# A two-helix minibinder on the sheet of a spider ferroxidase

The target was a ferroxidase from spiders of the superfamily Araneoidea, possibly a single domain of the protein. The site lay across a face of β-strands and their adjoining loops.

Target sequence: MHAKSNYSNLVCQSKPISVLNKNRIQHTFEFSYCKTRSDNSRSLKSISSPAEYEQVAEETLQSLSDRFEEVLEDSNLIDWDVTYSNDVLTISLNNHGVYVINKQGPNKQIWLSSPFSGPKRYDFKDGLWIYKHEGISLHQLLSDEISKVIHKEADFTTCSYADIKE

Starting binder, 75 residues: DEEEEEEEEEEERRRQIIRLFIVIFQLDASIEALERMLEMLKRAGGSDEAIEEVEDDLEFLRQFKEQIIEMIASL

In silico complex, binder last:
Amino acid sequence: MHAKSNYSNLVCQSKPISVLNKNRIQHTFEFSYCKTRSDNSRSLKSISSPAEYEQVAEETLQSLSDRFEEVLEDSNLIDWDVTYSNDVLTISLNNHGVYVINKQGPNKQIWLSSPFSGPKRYDFKDGLWIYKHEGISLHQLLSDEISKVIHKEADFTTCSYADIKE
Amino acid sequence: DEEEEEEEEEEERRRQIIRLFIVIFQLDASIEALERMLEMLKRAGGSDEAIEEVEDDLEFLRQFKEQIIEMIASL
Repeated sequence: MHAKSNYSNLVCQSKPISVLNKNRIQHTFEFSYCKTRSDNSRSLKSISSPAEYEQVAEETLQSLSDRFEEVLEDSNLIDWDVTYSNDVLTISLNNHGVYVINKQGPNKQIWLSSPFSGPKRYDFKDGLWIYKHEGISLHQLLSDEISKVIHKEADFTTCSYADIKE
Repeated sequence: DEEEEEEEEEEERRRQIIRLFIVIFQLDASIEALERMLEMLKRAGGSDEAIEEVEDDLEFLRQFKEQIIEMIASL
């Protein structure tokens, strides 16, 4: 089980940066960082670099993974599974099918395979993952579909990059 | 212990492979539906724009399927 944090390990295999380049003022820096952020101003609205894409996509998939576990654990479904490994989020709904949600770095997209609505490519626009230019967001689609499967409201718009906050 | 841990990892690997084959089956159904739609559009004289949109979606689905196949091969 634990062997599947390999992407975390891969990212952690940075070049040896000797030294304490990072020096010990991190404590005050992190304190200052925490004070400057509020929910209505912290999220990126667009992606302008591969590093920004990775940050936004990773946070999106991790928050989706956590939220799927919460929603499905509180549901009446049996034998479901949520696995996030190797940049791929897989959600098994037993006999209802399998979702795959994965990073697509070269296109700065997230790709979804839904057992109900089929595959979709999502672009990051205005802080949300949007299907085509004016389609519904990834998180709204998942909210609609999962609510039908579990027969009660499932809200994924509480995830990272899932709602416009002002 | 170590032997039990290895058995759990192998079971999880098998389950993940099965899930990904289910995804391939789901993708194949979508590809087939779009192939039929493309054939109909070409025969009915659909606009170049509608045809190109379906062709772009087919390329996307085939790429997605290829990536899922590669994921299975890497497990």

Every structure and binding effect described here was computed, and none was measured.

The binder's first helix ran past target Asp81, Thr90 and Val98, while its second covered target Trp111 and the stretch from Pro119 to Arg121. Each mutant was made from, and compared with, the best design so far, which I call the template.

## The middle of the sheet and the helices above it

The first mutant, V23R, replaced a first-helix valine that rested on target Val98 and Val100. Predicted binding strength seemed far lower than for the template. The binder could no longer be placed with confidence, probably because a long, charged side chain is hard to bury against valines.

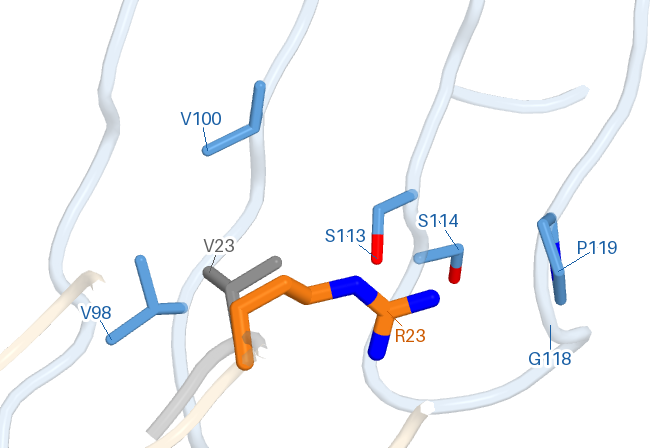
V23R laid onto the template's pose near target Val98 and Val100, with the old side chain gray, the new one orange and target residues blue. These views use one predicted model apiece and draw its polar contacts as dashes; the text follows the consensus of the predictions, so the two can differ.

F64L changed a second-helix phenylalanine that lay against target Val100, Trp111, Leu112, Ser113 and Pro119. As I read the prediction, this was a large loss for binding. Leucine kept only Val100, the binder shifted, and its Gln16 and Arg19 lost contacts around target Thr90. The broad ring had presumably spanned a surface that leucine could not.

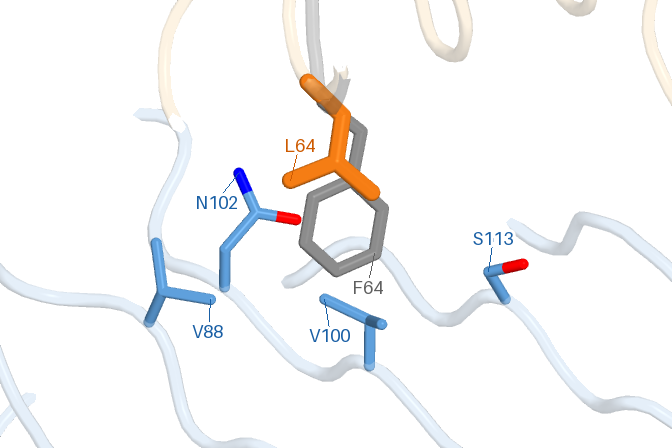
F64L, with the old binder laid onto the new pose, near target Val100, Asn102 and Ser113.

E9Q/V54A altered a residue in each helix, neither in steady contact with the target. Computed affinity rose, and this mutant became the template. The pose moved, but neither new residue engaged the target, so the contacts did not explain the gain or assign it to either replacement.

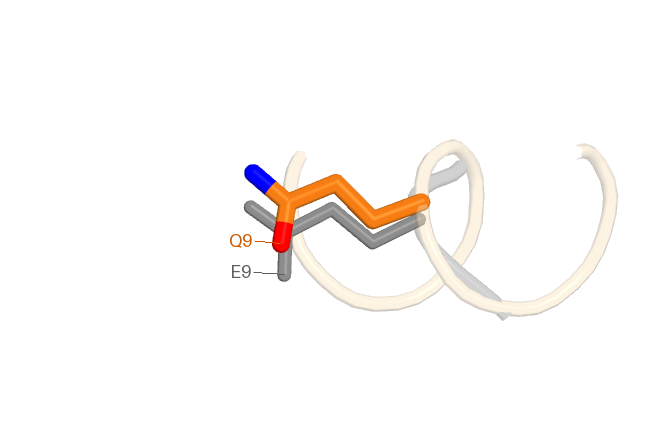
E9Q, with the old binder laid onto the new pose and no target residue near enough to draw.

V23A trimmed the valine sitting on target Val98 and Val100. Modelled binding came out about equal to the template's, and the replacement was not kept. In a shifted pose, alanine only grazed target Val100 and Ser113, while binder Gln16 settled against target Thr90. Apparently this spot could spare some bulk.

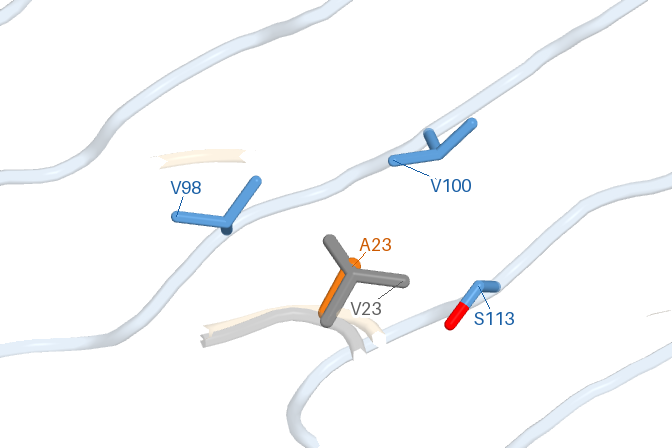
V23A beside target Val98, Val100 and Ser113.

F64M/M71L replaced both the ring reaching from target Val100 to Pro119 and a methionine touching target Val88. The interface was predicted to bind worse. Met64 held target Trp111, Leu112 and Ser113 but lost Val100 and Pro119, and Leu71 met target Asn86 and Val88. As the pose moved, binder Glu53 traded its salt bridge to target Lys132 for a hydrogen bond to His133. I suspected the missing ring, though the pair could not be separated.

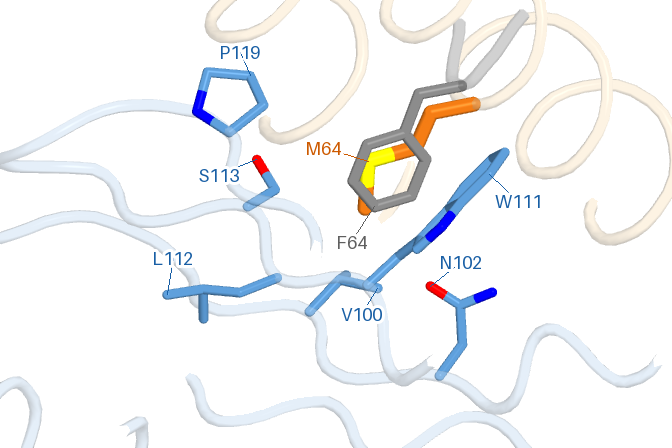
F64M among target Val100, Trp111, Leu112, Ser113 and Pro119.

Q16L/V23F changed a glutamine hydrogen-bonded to target Thr90 and the valine on target Val98 and Val100. Binding strength seemed far below the template's in the prediction. No reliable pose emerged. Leucine cannot make that side-chain bond and phenylalanine may have crowded the sheet, so either could have been responsible.

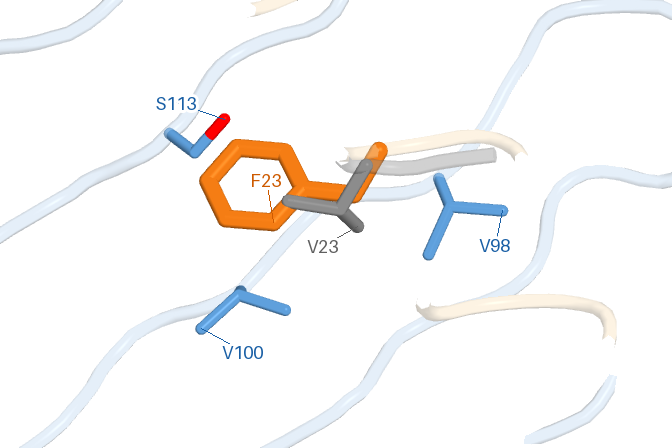
V23F laid onto the template's pose, near target Val98, Val100 and Ser113.

## The loop at target Pro115 and the edge at Asp81

In Q26R/Q63A, the original Gln26 had hydrogen-bonded to the backbone of target Val98 and touched Pro115, while Gln63 had leaned on target Trp111. To my eye, this was a predicted loss for binding. Arg26 and Ala63 kept the packing partners, but the backbone bond vanished, and in the altered pose binder Phe64 left target Val100. Glutamine's amide may have suited the exposed backbone better, although neither replacement was tested alone.

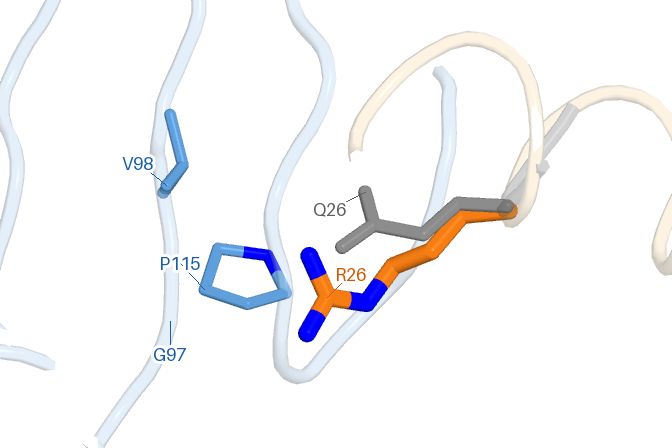
Q26R, with the old binder laid onto the new pose, near target Gly97, Val98 and Pro115.

E12V/S30K replaced a glutamate close to the like charge of target Asp81 and a serine against target Pro119. Predicted affinity fell relative to the template. The binder shifted, with Val12 making no lasting contact and Lys30 lying on target Gly118 and Pro119. Lysine's bulk may have outweighed any relief of repulsion.

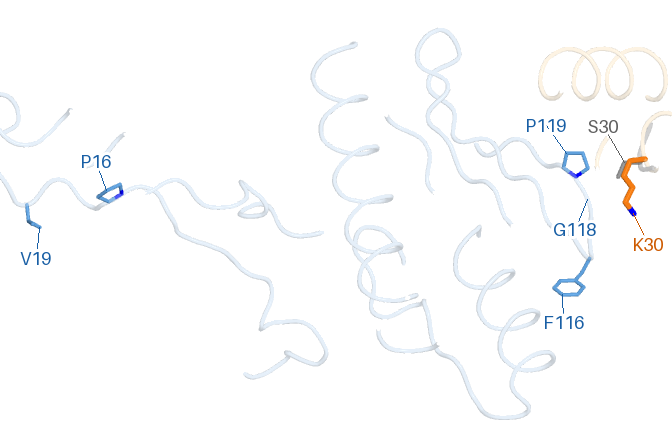
S30K near target Val19, Phe116, Gly118 and Pro119.

E12N, on its own, removed that same negative charge near target Asp81. Computed binding came out much like that of the template, which stayed in place. Asn12 found no steady partner, and a change of pose brought binder Gln16 against target Thr90. The repulsion had probably cost little, as is common where water screens charges.

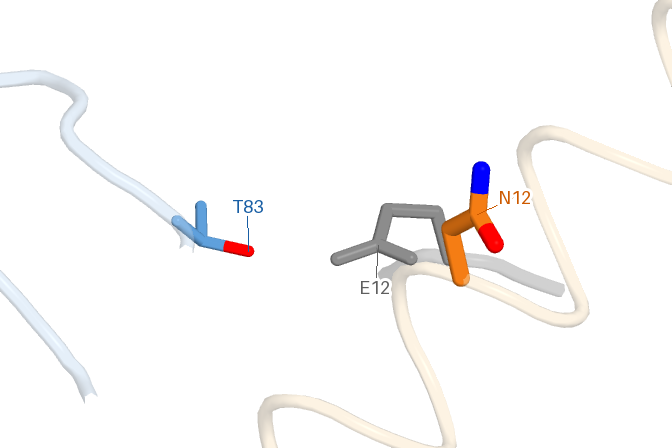
E12N near target Thr83.

S30I/Q63M put hydrophobic side chains in place of the serine on target Pro119 and the glutamine on target Trp111. The modelled interface bound far worse. Both contacts survived in a shifted pose, and Ile30 also reached target Val19. Crowding at position 30 would fit the lysine result too, but both mutants carried a second replacement.

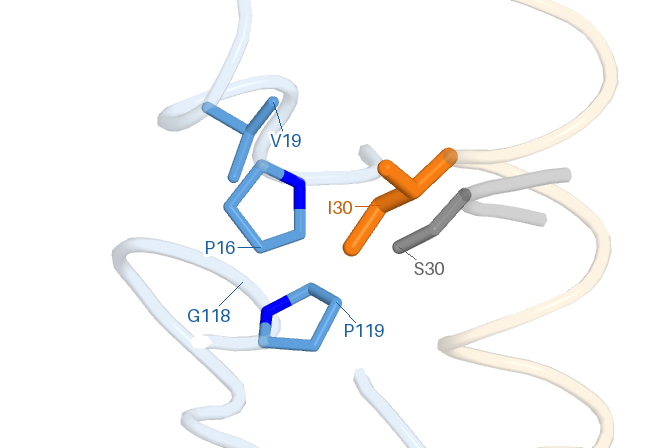
S30I near target Pro16, Val19, Gly118 and Pro119.

## The flanks of the site, from target Arg121 to Thr90

I22L/F60Y changed an isoleucine on target Val98 and a phenylalanine lodged against target Trp111, Pro119, Lys120 and Arg121. Predicted binding strength looked far lower than the template's. Leu22 still touched Val98, but the binder moved and Tyr60 retained only Trp111 and Arg121. Perhaps the added hydroxyl did not fit, though the different branching at position 22 could also have mattered.

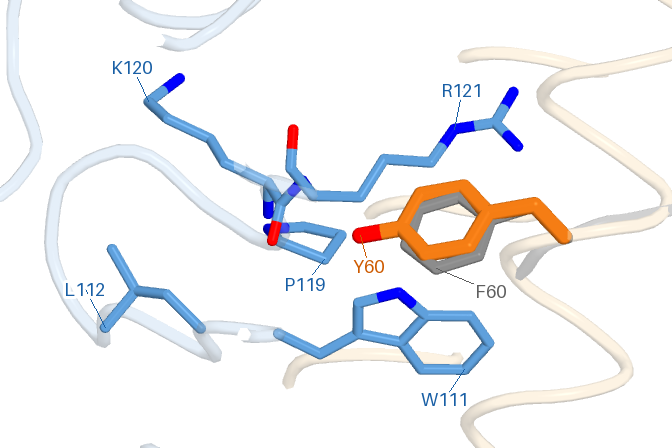
F60Y, with the old binder laid onto the new pose, near target Trp111, Pro119, Lys120 and Arg121.

F25H replaced a first-helix phenylalanine with no steady target contact. I read the prediction as a non-event for binding, and the template stood. Histidine made no lasting contact either, suggesting that the position lay outside the working interface.

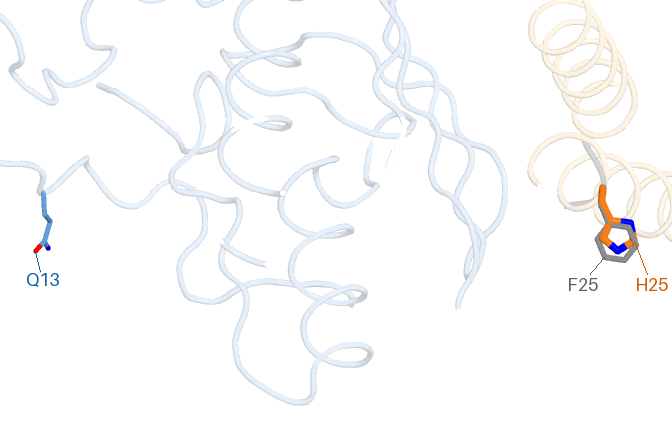
F25H near target Gln13.

Q16F put a ring where glutamine had hydrogen-bonded to target Thr90. Computed affinity fell steeply. Phenylalanine lay against Thr90 without the bond, and the pose changed. The threonine hydroxyl seemed to prefer a polar partner, which would also fit the earlier mutant containing Q16L.

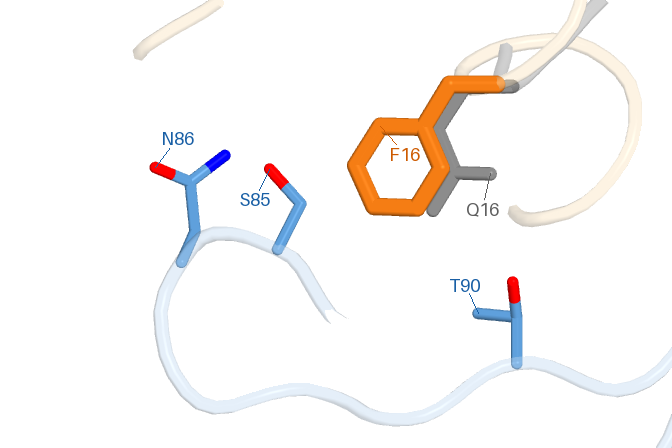
Q16F near target Ser85, Asn86 and Thr90.

E12L made the glutamate near target Asp81 hydrophobic. Predicted binding came out level with the template, which was retained. The pose shifted, but leucine, like asparagine, found nothing steady to hold, so the chemistry here apparently mattered little.

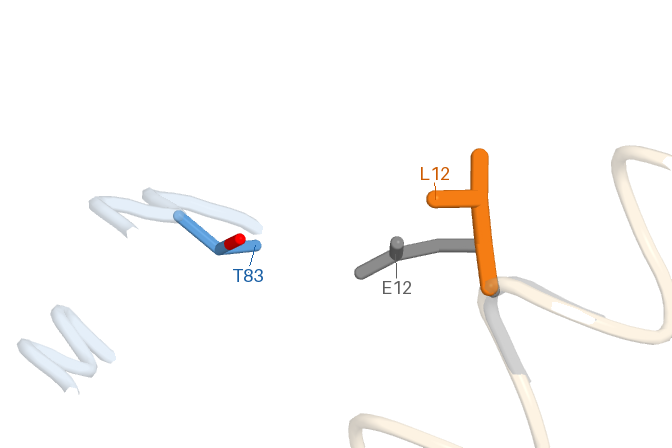
E12L near target Thr83.

## Target Pro119, Val100 and the periphery

L61I exchanged the second-helix leucine touching target Pro119 for its isomer. The interface was predicted to bind better, and this mutant became the template. Isoleucine rested on the same proline, so the contacts offered no clear explanation. Branching nearer the backbone may have given a snugger fit against the ring.

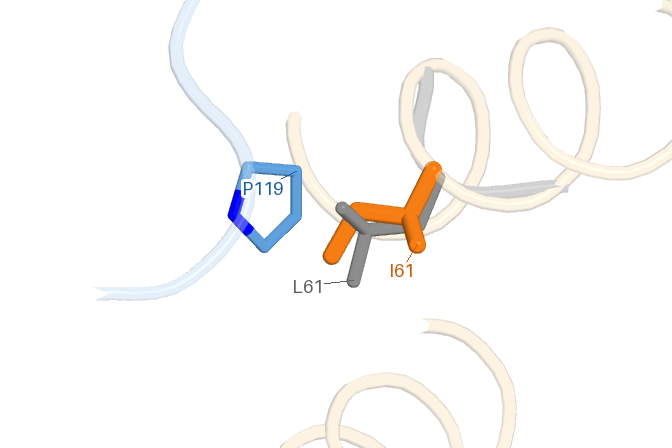
L61I beside target Pro119.

E8G/R15K altered first-helix residues that had no steady hold on the target. Computed binding strength seemed level with the template's, and the pair was not carried forward. Neither new residue engaged the target, which probably accounted for the indifference.

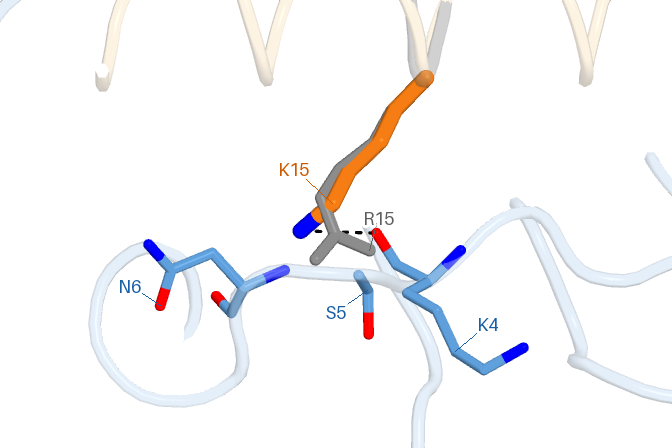
R15K, with the old binder laid onto the new pose, near target Lys4, Ser5 and Asn6.

I68M replaced a second-helix isoleucine that only brushed target Val100. As I saw it, predicted binding was essentially unchanged, and the template remained. Methionine made fuller contact with Val100, but ordering its flexible side chain may have offset the benefit.

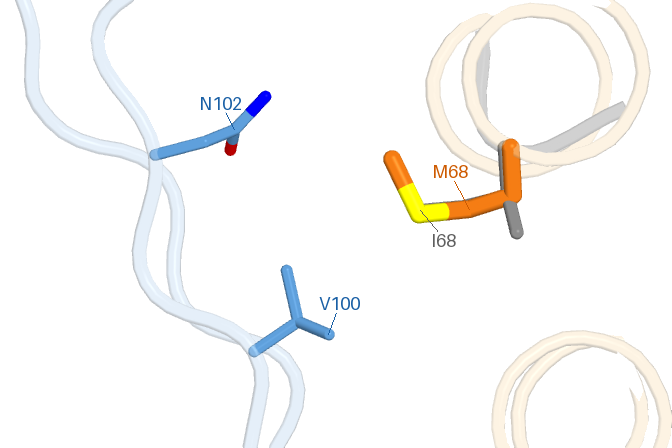
I68M near target Val100 and Asn102.

## The whole interface

The best design carried E9Q/V54A/L61I. It was predicted to bind better than the start, with a confidently modelled interface.

Final sequence: DEEEEEEEQEEERRRQIIRLFIVIFQLDASIEALERMLEMLKRAGGSDEAIEEAEDDLEFIRQFKEQIIEMIASL

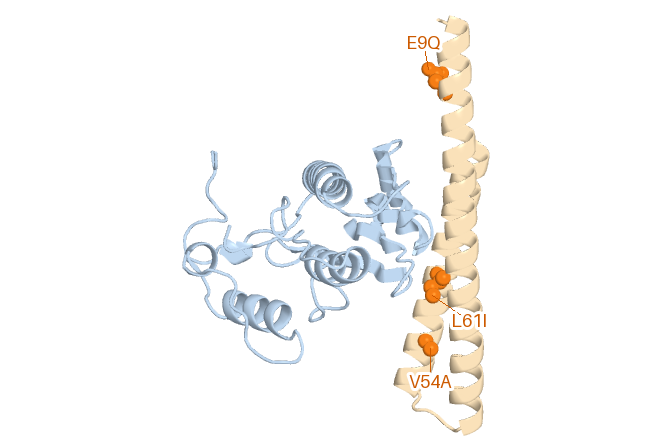
The final complex, with the target pale blue, the binder pale orange and the side chains of E9Q/V54A/L61I as orange spheres.

The predictions favored a hydrophobic core on the binder's second helix, with Phe64 spanning target Val100, Trp111 and Pro119, Phe60 between target Trp111 and Arg121, and isoleucine rather than leucine at 61 against target Pro119. On the first helix they favored a small nonpolar residue at 23, either valine or alanine.

Around that core, the favored design kept its polar contacts. Binder Gln16 hydrogen-bonded to target Thr90, and binder Gln26 to the backbone of target Val98. Salt bridges joined binder Arg19 to target Asp81, and binder Glu53, Asp56 and Asp57 to the target's Arg121 and Lys132 patch, although no replacement tested them.

The predictions argued most clearly against arginine at binder position 23, leucine at 64 and phenylalanine at 16. Larger residues at 30, a ring at 23, arginine at 26 and tyrosine at 60 also looked risky, on the weaker evidence of paired replacements. Positions 8, 12, 15, 25 and 68 tolerated the changes in mutants confined to them, with no predicted gain.